# Fitting a Minibinder to a Tetratricopeptide Repeat Protein

The surface this binder covers runs across several helices and loops of a bacterial tetratricopeptide repeat protein. At one end is a largely nonpolar patch between helices. In the middle, a loop presents a leucine and a phenylalanine beside polar and charged side chains. At the other end, an arginine and two tyrosines form a ledge.

Target sequence: MLLDSERYEAVIAYGKEAINQLDDNKIEAGFSIAEQGWEAFPDSGAKWNQAYNYAKTFFLRALKYNNLPIAKQWLDRMVENNNTLHLFESEIEHMQAKYEFETGNKEEAFQLWKNLVKQKGVGYRYFEYDDPKYKEFYNTRK

The binder has 63 residues and three helices.

Starting sequence: MATLPEIIQQVAGGEFIEEPPELLREQLVDVLKEHGATPEEIREALREFRRVLRRVMRRRARR

This is the structural model for those sequences.
């Protein structure tokens, strides 16, 4: 379901400030503020359509900083939202594969990407819009 | 089940979406097909998607 714009503006304010702190290299402060924005979703972030991309934003930032425990936390939130809304099954698999790759679990990452590549209509879509290292890894190992 | 506005907003409507428009469009079509949308419903969704996307891209530009 969609959170109304007034309540979502409160979430946005936290998210923007979190990004400002992260861009200023204040990593712990940035993720702490991101948590406050997540908690501003009523009931649970899993319920709201806007919560998915909020969580994805901080998942990708945590990966960028090689903070794998924080990345896992945000990935789990994306997964929980998708288990409720069922809108981004293919993207979730790609994001899980990226997480496994970055933790060094290369065989699990490969299997996730192999399954994703075989899905009808999806092909190499997510590789084309991401860091080329993931596509290079998959193609070398296949 | 998710409504068309919910799907469009999740694909393209978030303040923090940074994916290229081409990926977002492909995701929208895939999601709509998975939810049983007809070709006419997909065409309508793509028109509304362009409207939502323009609003999102203007917000990104102001930041």
């Amino acid at each position: 379901m969609l959170l109304d714009s007034e309540r979502y503006e409160a979430v946005i304010a936290y998210g923007k400030e979190a990004i400002n702190q992260l861009d200023d290299n204040k990593i712990e402060a940035g993720f702490s503020i991101a948590e406050q924005g997540w908690e501003a979703f009523p009931d649970s972030g899993a319920k709201w359509n806007q919560a998915y991309n909020y969580a994805k934003t901080f998942f990708l930032r945590a990966l960028k900083y090689n903070n794998l425990p924080i990345a896992k936390q945000w990935l789990d939130r994306m997964v929980e939202n998708n288990n409720t809304l069922h809108l981004f099954e293919s993207e979730i698999e790609h994001m899980q594969a990226k997480y496994e790759f970055e933790t060094g679990n290369k065989e699990e990452a490969f299997q996730l990407w192999k399954n994703l590549v075989k899905q009808k209509g999806v092909g190499y879509r997510y590789f084309e819009y991401d860091d080329p290292k993931y596509k290079e890894f998959y193609n070398t190992r296949k | 089940m998710a409504t068309l506005p919910e799907i469009i907003q999740q694909v393209a409507g978030g303040e923090f979406i940074e994916e290229p428009p081409e990926l977002l469009r492909e995701q929208l079509v895939d999601v709509l097909k998975e939810h049983g949308a007809t070709p006419e419903e997909i065409r309508e969704a793509l028109r509304e998607f362009r409207r939502v996307l323009r609003r999102v891209m203007r917000r990104r530009a102001r930041r």

All structures here are predictions, and each verdict on binding comes from scoring a modelled interface rather than from a measurement. Each design applies script-chosen substitutions to the binder, always beginning from the best design so far.

## The ledge and the edges of the site

Problem: Design 1 combines E6→N, E22→W and R63→Q. E6, in the first helix, rests against target L2 and N49, E22 meets target Y129, and terminal R63 has no stable partner. What does removing these charges do?

Solution: The calculation disfavors the design. It yields no reliable binding arrangement, so contacts cannot say which substitution is responsible.

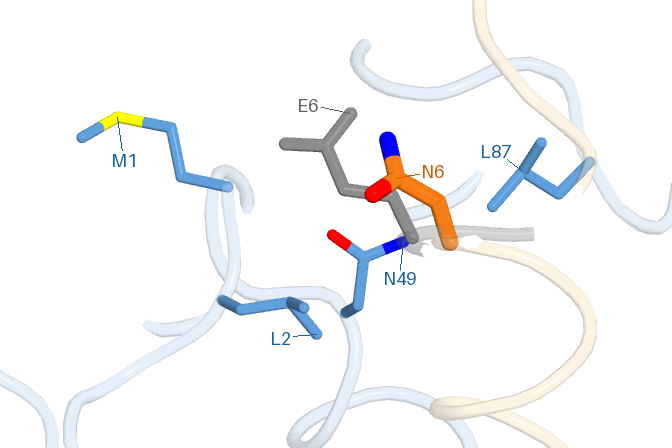
E6→N near target L2, N49 and L87, with the old side chain gray, the new one orange and target residues blue. Dashes in these pictures mark polar contacts in a single prediction; the discussion ignores those that don't recur across predictions.

Problem: Design 2 puts E26→P and H35→R in the second helix. E26 forms a salt bridge with target R125, while H35 grazes target H86 and L87. How does the pair fare?

Solution: Predicted affinity decreases, and the binder cannot be placed with confidence. Proline removes the charge and interrupts helical hydrogen bonding, which makes it a plausible cause.

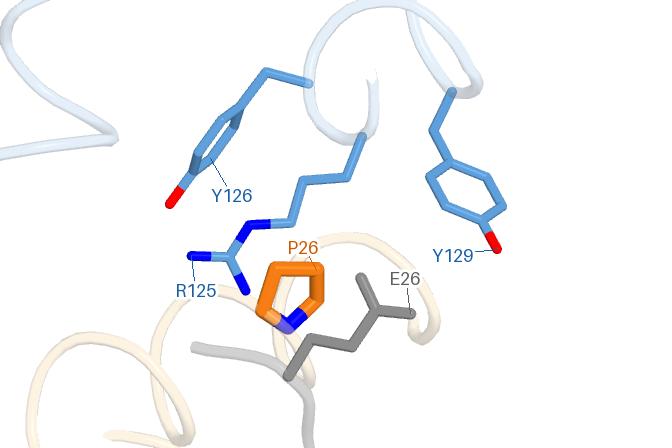
E26→P with target R125, Y126 and Y129.

Problem: Design 3 introduces E19→K and L23→K. Loop residue E19 pairs with target K56 but lies near acidic target E91. L23, in the second helix, lies against target R125, Y126 and Y129. Do lysines suit these places?

Solution: The design is inferior by the score, and its placement is uncertain. Repulsion from target K56 and R125 may contribute, as may the loss of leucine's nonpolar surface.

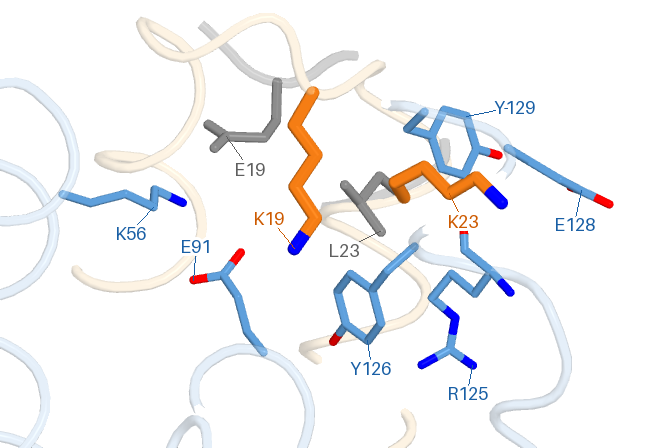
E19→K and L23→K, overlaid on the earlier pose, with target K56, E91, R125, Y126 and Y129.

Problem: Design 4 makes E22→S and V31→I, both in the second helix. E22 touches target Y129, and V31 sits against target L87 and F88. Does size matter here?

Solution: Predicted affinity is about unchanged, so the starting design stays. S22 hydrogen-bonds to target Y129 and I31 keeps valine's partners, suggesting some latitude at both positions.

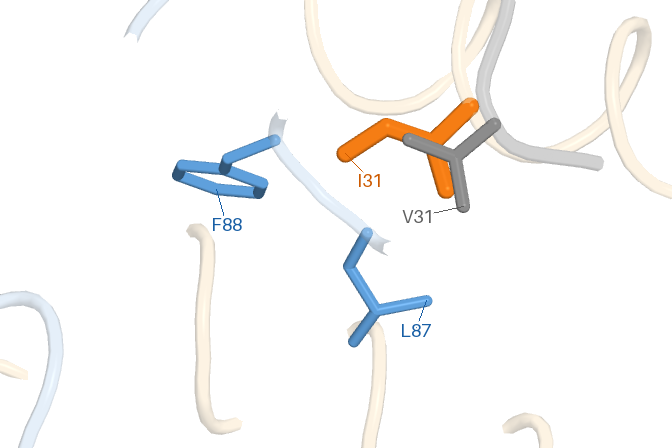
V31→I beside target L87 and F88.

Problem: Design 5 pairs E19→H with E26→D, altering the glutamates that bridge to target K56 and R125, respectively. What follows?

Solution: The calculation has no real preference, and neither substitution is kept. H19 only brushes target K56 and L60, while D26 retains the bridge to target R125. The charge pair at binder position 19 appears dispensable.

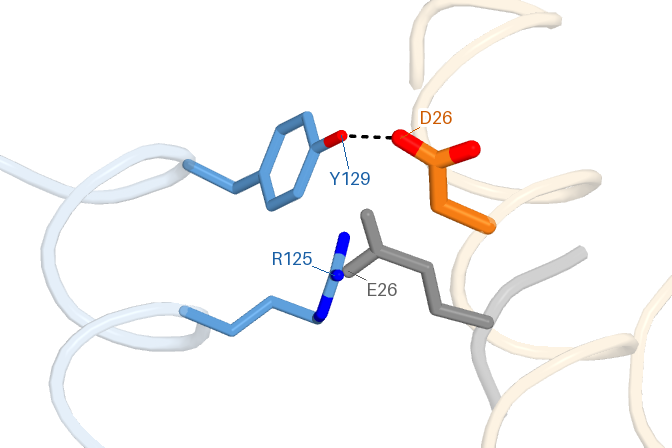
E26→D with target R125 and Y129.

## The nonpolar patch and the charged center

Problem: Design 6 brings F16→L and E34→K. Loop residue F16 covers the patch formed by target I12, G15, K16, Y54 and T57. E34, in the second helix, makes no lasting contact. How do a smaller side chain and a reversed charge compare?

Solution: Predicted affinity increases, making this the best design so far. L16 covers the same patch, and K34 hydrogen-bonds to target S90. Either a better fit or the added bond could account for the gain.

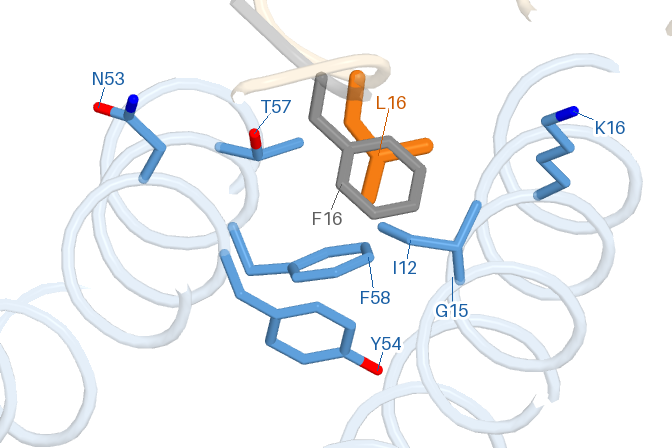
F16→L among target I12, G15, K16, Y54 and T57.

Problem: Design 7 alters the second helix with Q27→R and D30→E. Q27 hydrogen-bonds to target E91 and Y126, while D30 now only skims target K120, G121 and R125. What do longer side chains do?

Solution: The calculation favors them, and both carry forward. R27 forms a salt bridge with target E91, lies against target F88 and still bonds to target Y126. E30 hydrogen-bonds to target S90 and Y126, and binder K34 now pairs with target E89. Added reach and complementary charge probably outweigh some packing lost at binder I17 and L23.

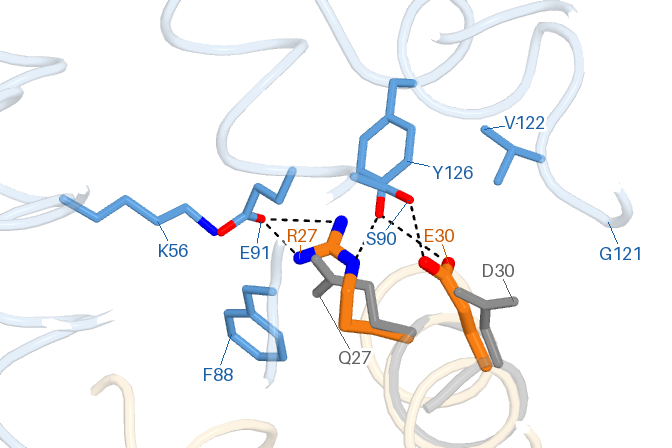
Q27→R and D30→E with target F88, S90, E91 and Y126.

Problem: Design 8 contains I17→A and R62→Q. Loop residue I17 leans on target K56, and R62, in the tail, lightly touches target K16. What is their effect?

Solution: This design is inferior by the score. A17 scarcely reaches target T57, Q62 has no stable partner, and binder K34 loses its bridge to target E89. Alanine may leave the loop less supported, though the tail substitution could also matter.

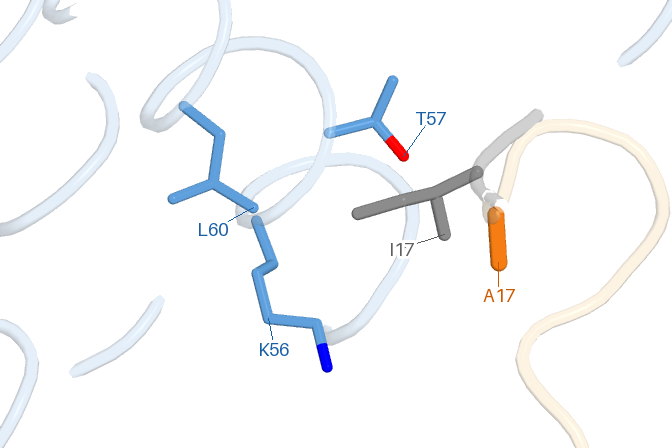
I17→A near target K56, T57 and L60.

## Around the central loop

Problem: Design 9 joins Q10→H to R27→P. Q10, in the first helix, hydrogen-bonds to target N49 and N53 and nestles against target Y52, L87 and F88. R27 bridges to target E91. How does the center respond?

Solution: Predicted affinity decreases. H10 preserves glutamine's contacts and adds target L85, whereas P27 touches target F88 and R125 but forfeits the salt bridge. That loss, with proline's strain on a helix, is the likelier explanation.

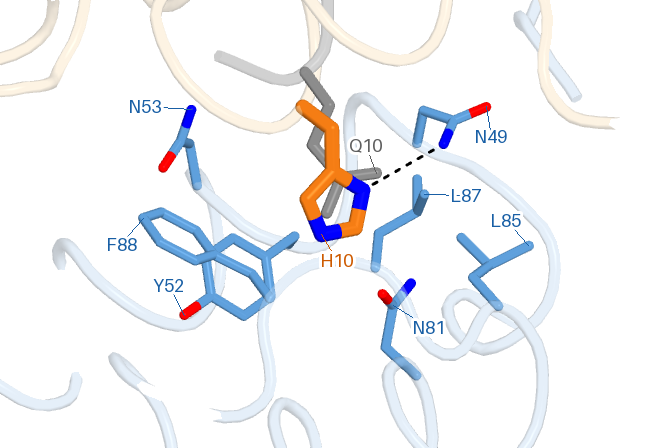
Q10→H among target N49, Y52, N53, L85, L87 and F88.

Problem: Design 10 makes A2→G and H35→M. Near the start of the chain, A2 touches target L87, while H35 just reaches target H86 and L87. How much do these contacts count?

Solution: The score is essentially level, and the design is set aside. Neither new residue holds a contact, but binder M1 settles against target L87, perhaps compensating.

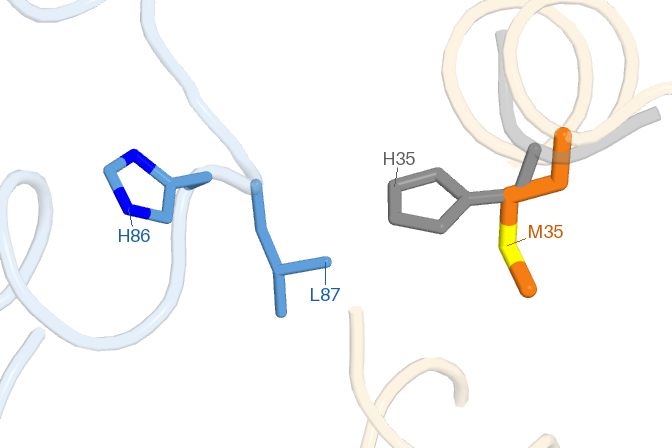
H35→M beside target H86 and L87.

Problem: Design 11 uses I17→V and R27→K. I17 rests on target K56, and R27 engages target F88, E91 and Y126. Are these chemical relatives interchangeable?

Solution: Predicted affinity hardly moves, so I17 and R27 remain. V17 only grazes target T57, but K27 keeps the bridge to target E91. Positive charge may matter more here than arginine's particular shape.

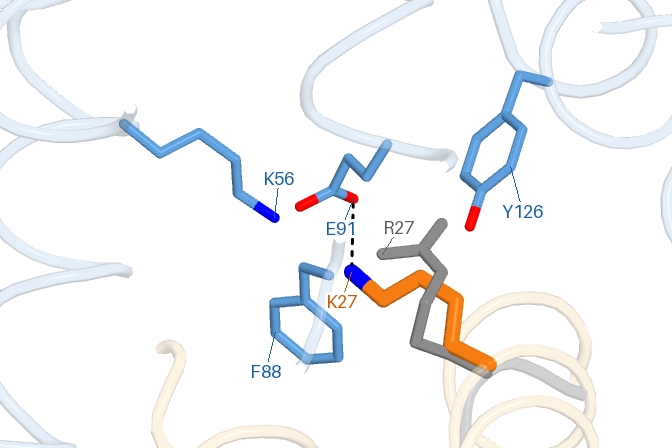
R27→K with target K56, F88, E91 and Y126.

Problem: Design 12 couples A2→Q with E26→D. A2 contacts target L87, while E26 bridges to target R125 and hydrogen-bonds to target Y129. What comes of lengthening one and shortening the other?

Solution: The result is superior by the score and becomes the best design so far. Q2 hydrogen-bonds to target N49 and lies against target L85 and L87. In this model D26 keeps only its packing against target R125. The contacts point toward Q2, although it is never tested alone.

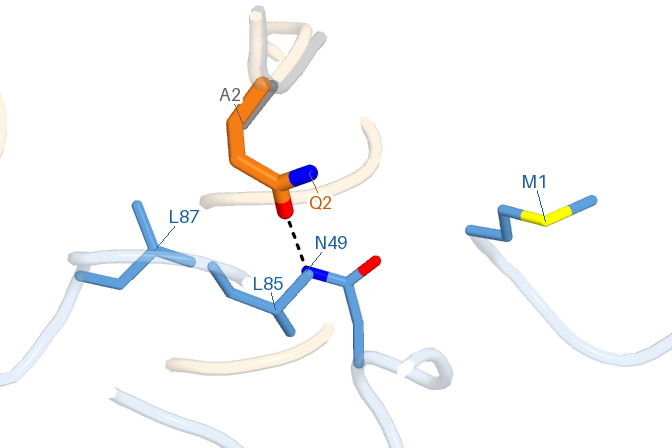
A2→Q with target N49, L85 and L87.

Problem: Design 13 applies D26→E, R27→Q and E30→D, all starting residues. D26 touches target R125, R27 pairs with target E91, and E30 bonds to target S90, R125 and Y126. How does the original trio perform in this setting?

Solution: It is disfavored by the calculation. E26 regains its bridge to target R125, but Q27 offers target E91 only a hydrogen bond, and D30 falls short of target S90 and Y126. This supports the idea that charge and reach matter at binder positions 27 and 30.

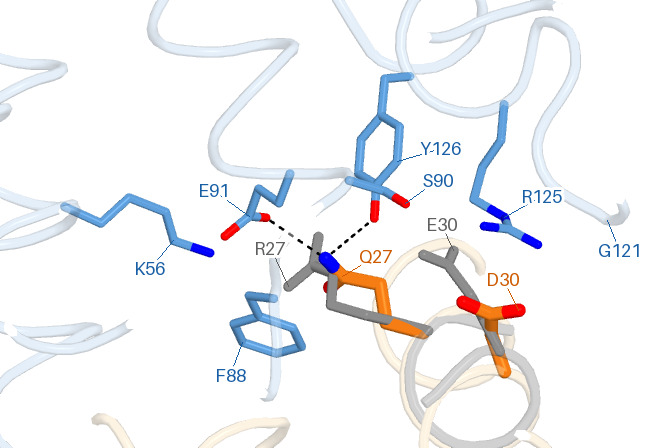
R27→Q and E30→D with target S90, E91, R125 and Y126.

Problem: Design 14 combines V11→A, V31→A and H35→R. V11, in the first helix, touches target F88. V31 meets target L87 and F88, and H35 brushes the same loop. What happens with less bulk around target F88 and an arginine nearby?

Solution: Predicted affinity increases, and all three substitutions are kept. A31 still contacts target F88, while A11 and R35 make only glancing contacts. Elsewhere, binder L16 reaches target F58 and binder R27 hydrogen-bonds to target N53. Smaller side chains may let the binder seat differently, but the individual contributions are unresolved.

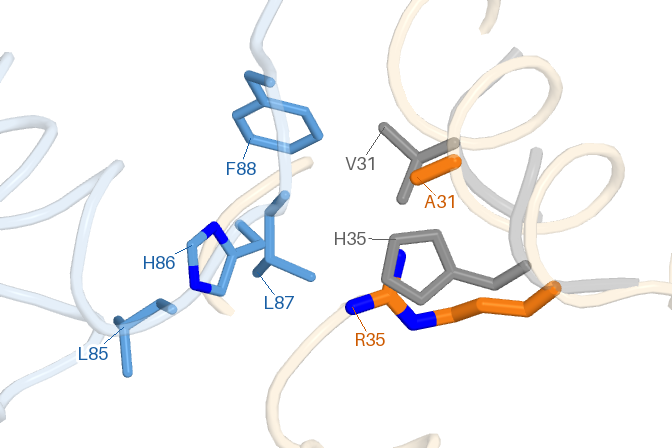
V31→A and H35→R along target L85, H86, L87 and F88.

## Between the ledge and the patch

Problem: Design 15 introduces E18→P and L23→E. Loop residue E18 has no regular target partner, while L23 lies on target Y126 and Y129. How are a proline and an acid received?

Solution: The calculation strongly disfavors them. P18 also lacks a partner. E23 keeps target Y129 but loses target Y126 and sits near acidic target E91. Repulsion and reduced nonpolar packing probably contribute, and proline may distort the loop.

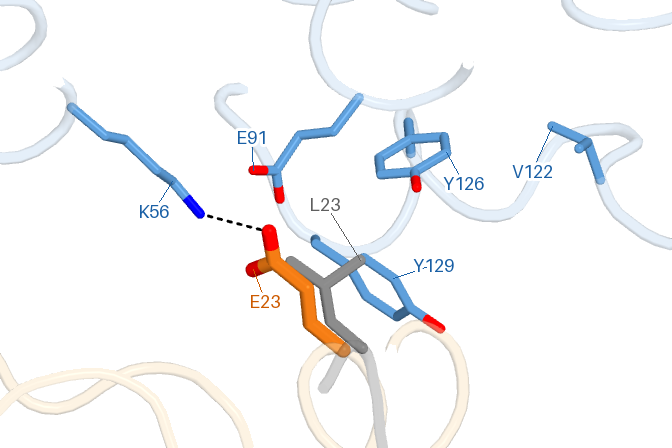
L23→E with target E91, Y126 and Y129.

Problem: Design 16 makes L16→Y, L23→F and R63→K. L16 occupies the nonpolar patch, L23 meets the ledge tyrosines, and R63 now hydrogen-bonds to target N20. How do aromatic rings and a terminal lysine compare?

Solution: They are inferior by the score. Y16 bonds to the backbone of target I12 but loses target K16 and F58. F23 keeps leucine's partners, and K63 loses the bond to target N20. A poorer fit in the patch or a looser tail could be responsible.

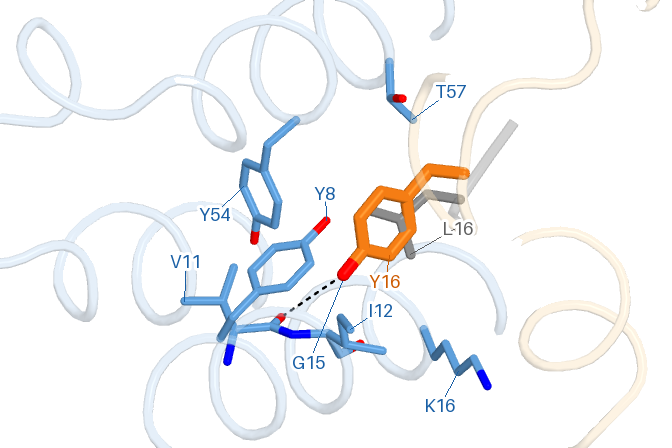
L16→Y among target I12, G15, K16, Y54 and T57.

Problem: Design 17 brings R27→W, E30→N and R62→E. R27 bonds to target N53 and E91, E30 to target S90, and R62 has a backbone hydrogen bond with target K16. What does rearranging these charges do?

Solution: Predicted affinity decreases. W27 lies against target F88, E91 and Y126, N30 touches target V122, and E62 disengages. Binder K34 also loses its bridge to target E89. The new packing apparently cannot replace the polar bonds.

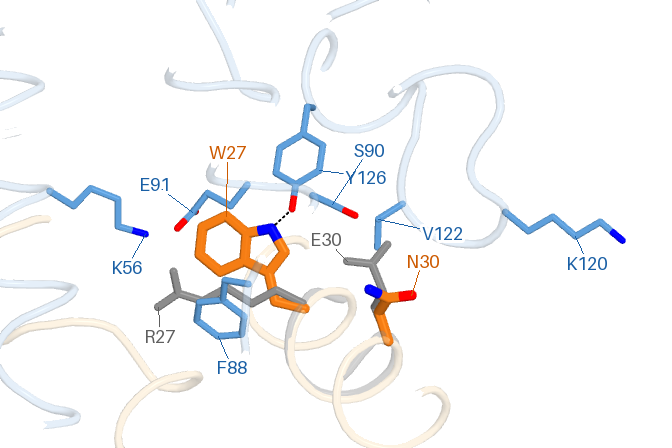
R27→W and E30→N with target F88, S90, E91, V122 and Y126.

Problem: Design 18 pairs L16→E with R27→M. L16 contacts target I12, Y54, F58 and their neighbors, while R27 bridges to target E91. What happens when one position gains a charge and the other loses one?

Solution: The design is far inferior by the score. The binder shifts, neither new residue holds a contact, and bonds to target E89 and K16 disappear. A charge facing the nonpolar patch, together with the missing salt bridge, probably unseats it.

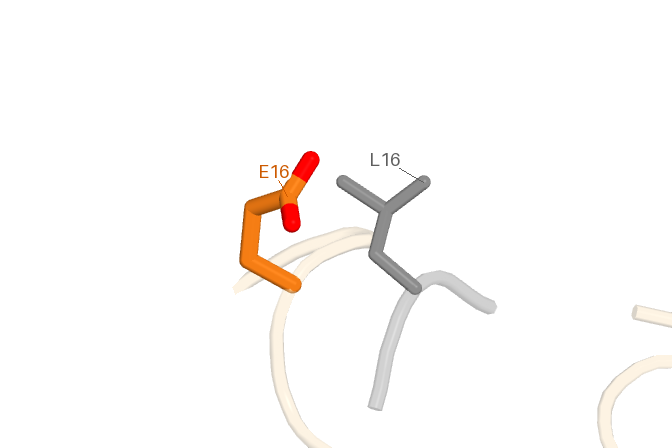
L16→E, with the earlier binder overlaid on the new pose and no target residue near enough to draw.

## The whole interface

The best design overall is design 14, which the calculation favors over the start by a wide margin, with a confidently predicted interface. It carries A2→Q, V11→A, F16→L, E26→D, Q27→R, D30→E, V31→A, E34→K and H35→R.

Final sequence: MQTLPEIIQQAAGGELIEEPPELLRDRLVEALKKRGATPEEIREALREFRRVLRRVMRRRARR

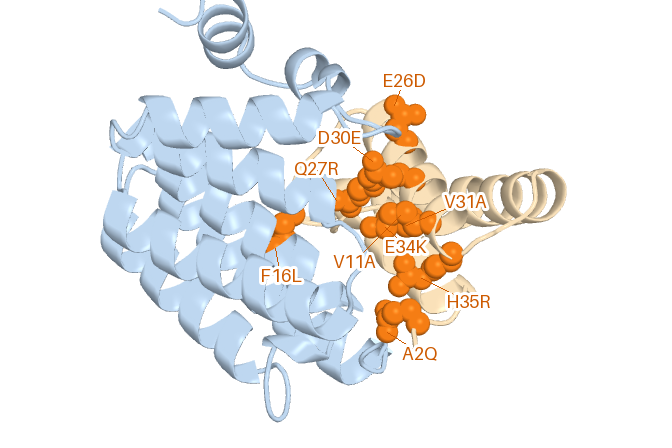
The final complex, with the target pale blue, the binder pale orange and side chains that differ from the start as orange spheres.

Because substitutions always arrive in groups, preferences at single positions are inferences. The predictions favor a medium-sized nonpolar side chain at each end of the site: leucine at binder position 16 for the patch around target I12 and Y54, and leucine at 23 for target Y126 and Y129.

Between them, they favor polar side chains with enough reach. Binder position 27 suits arginine or lysine facing target E91, 30 suits glutamate facing target S90, and 34 suits lysine facing target E89. Either acid at 26 can pair with target R125, and glutamines at 2 and 10 bond to target N49. Near target F88, alanines suffice at binder positions 11 and 31, while position 17 accepts isoleucine or valine.

The predictions argue against charged residues at binder positions 16 and 23, an uncharged residue at 27, and proline in the second helix.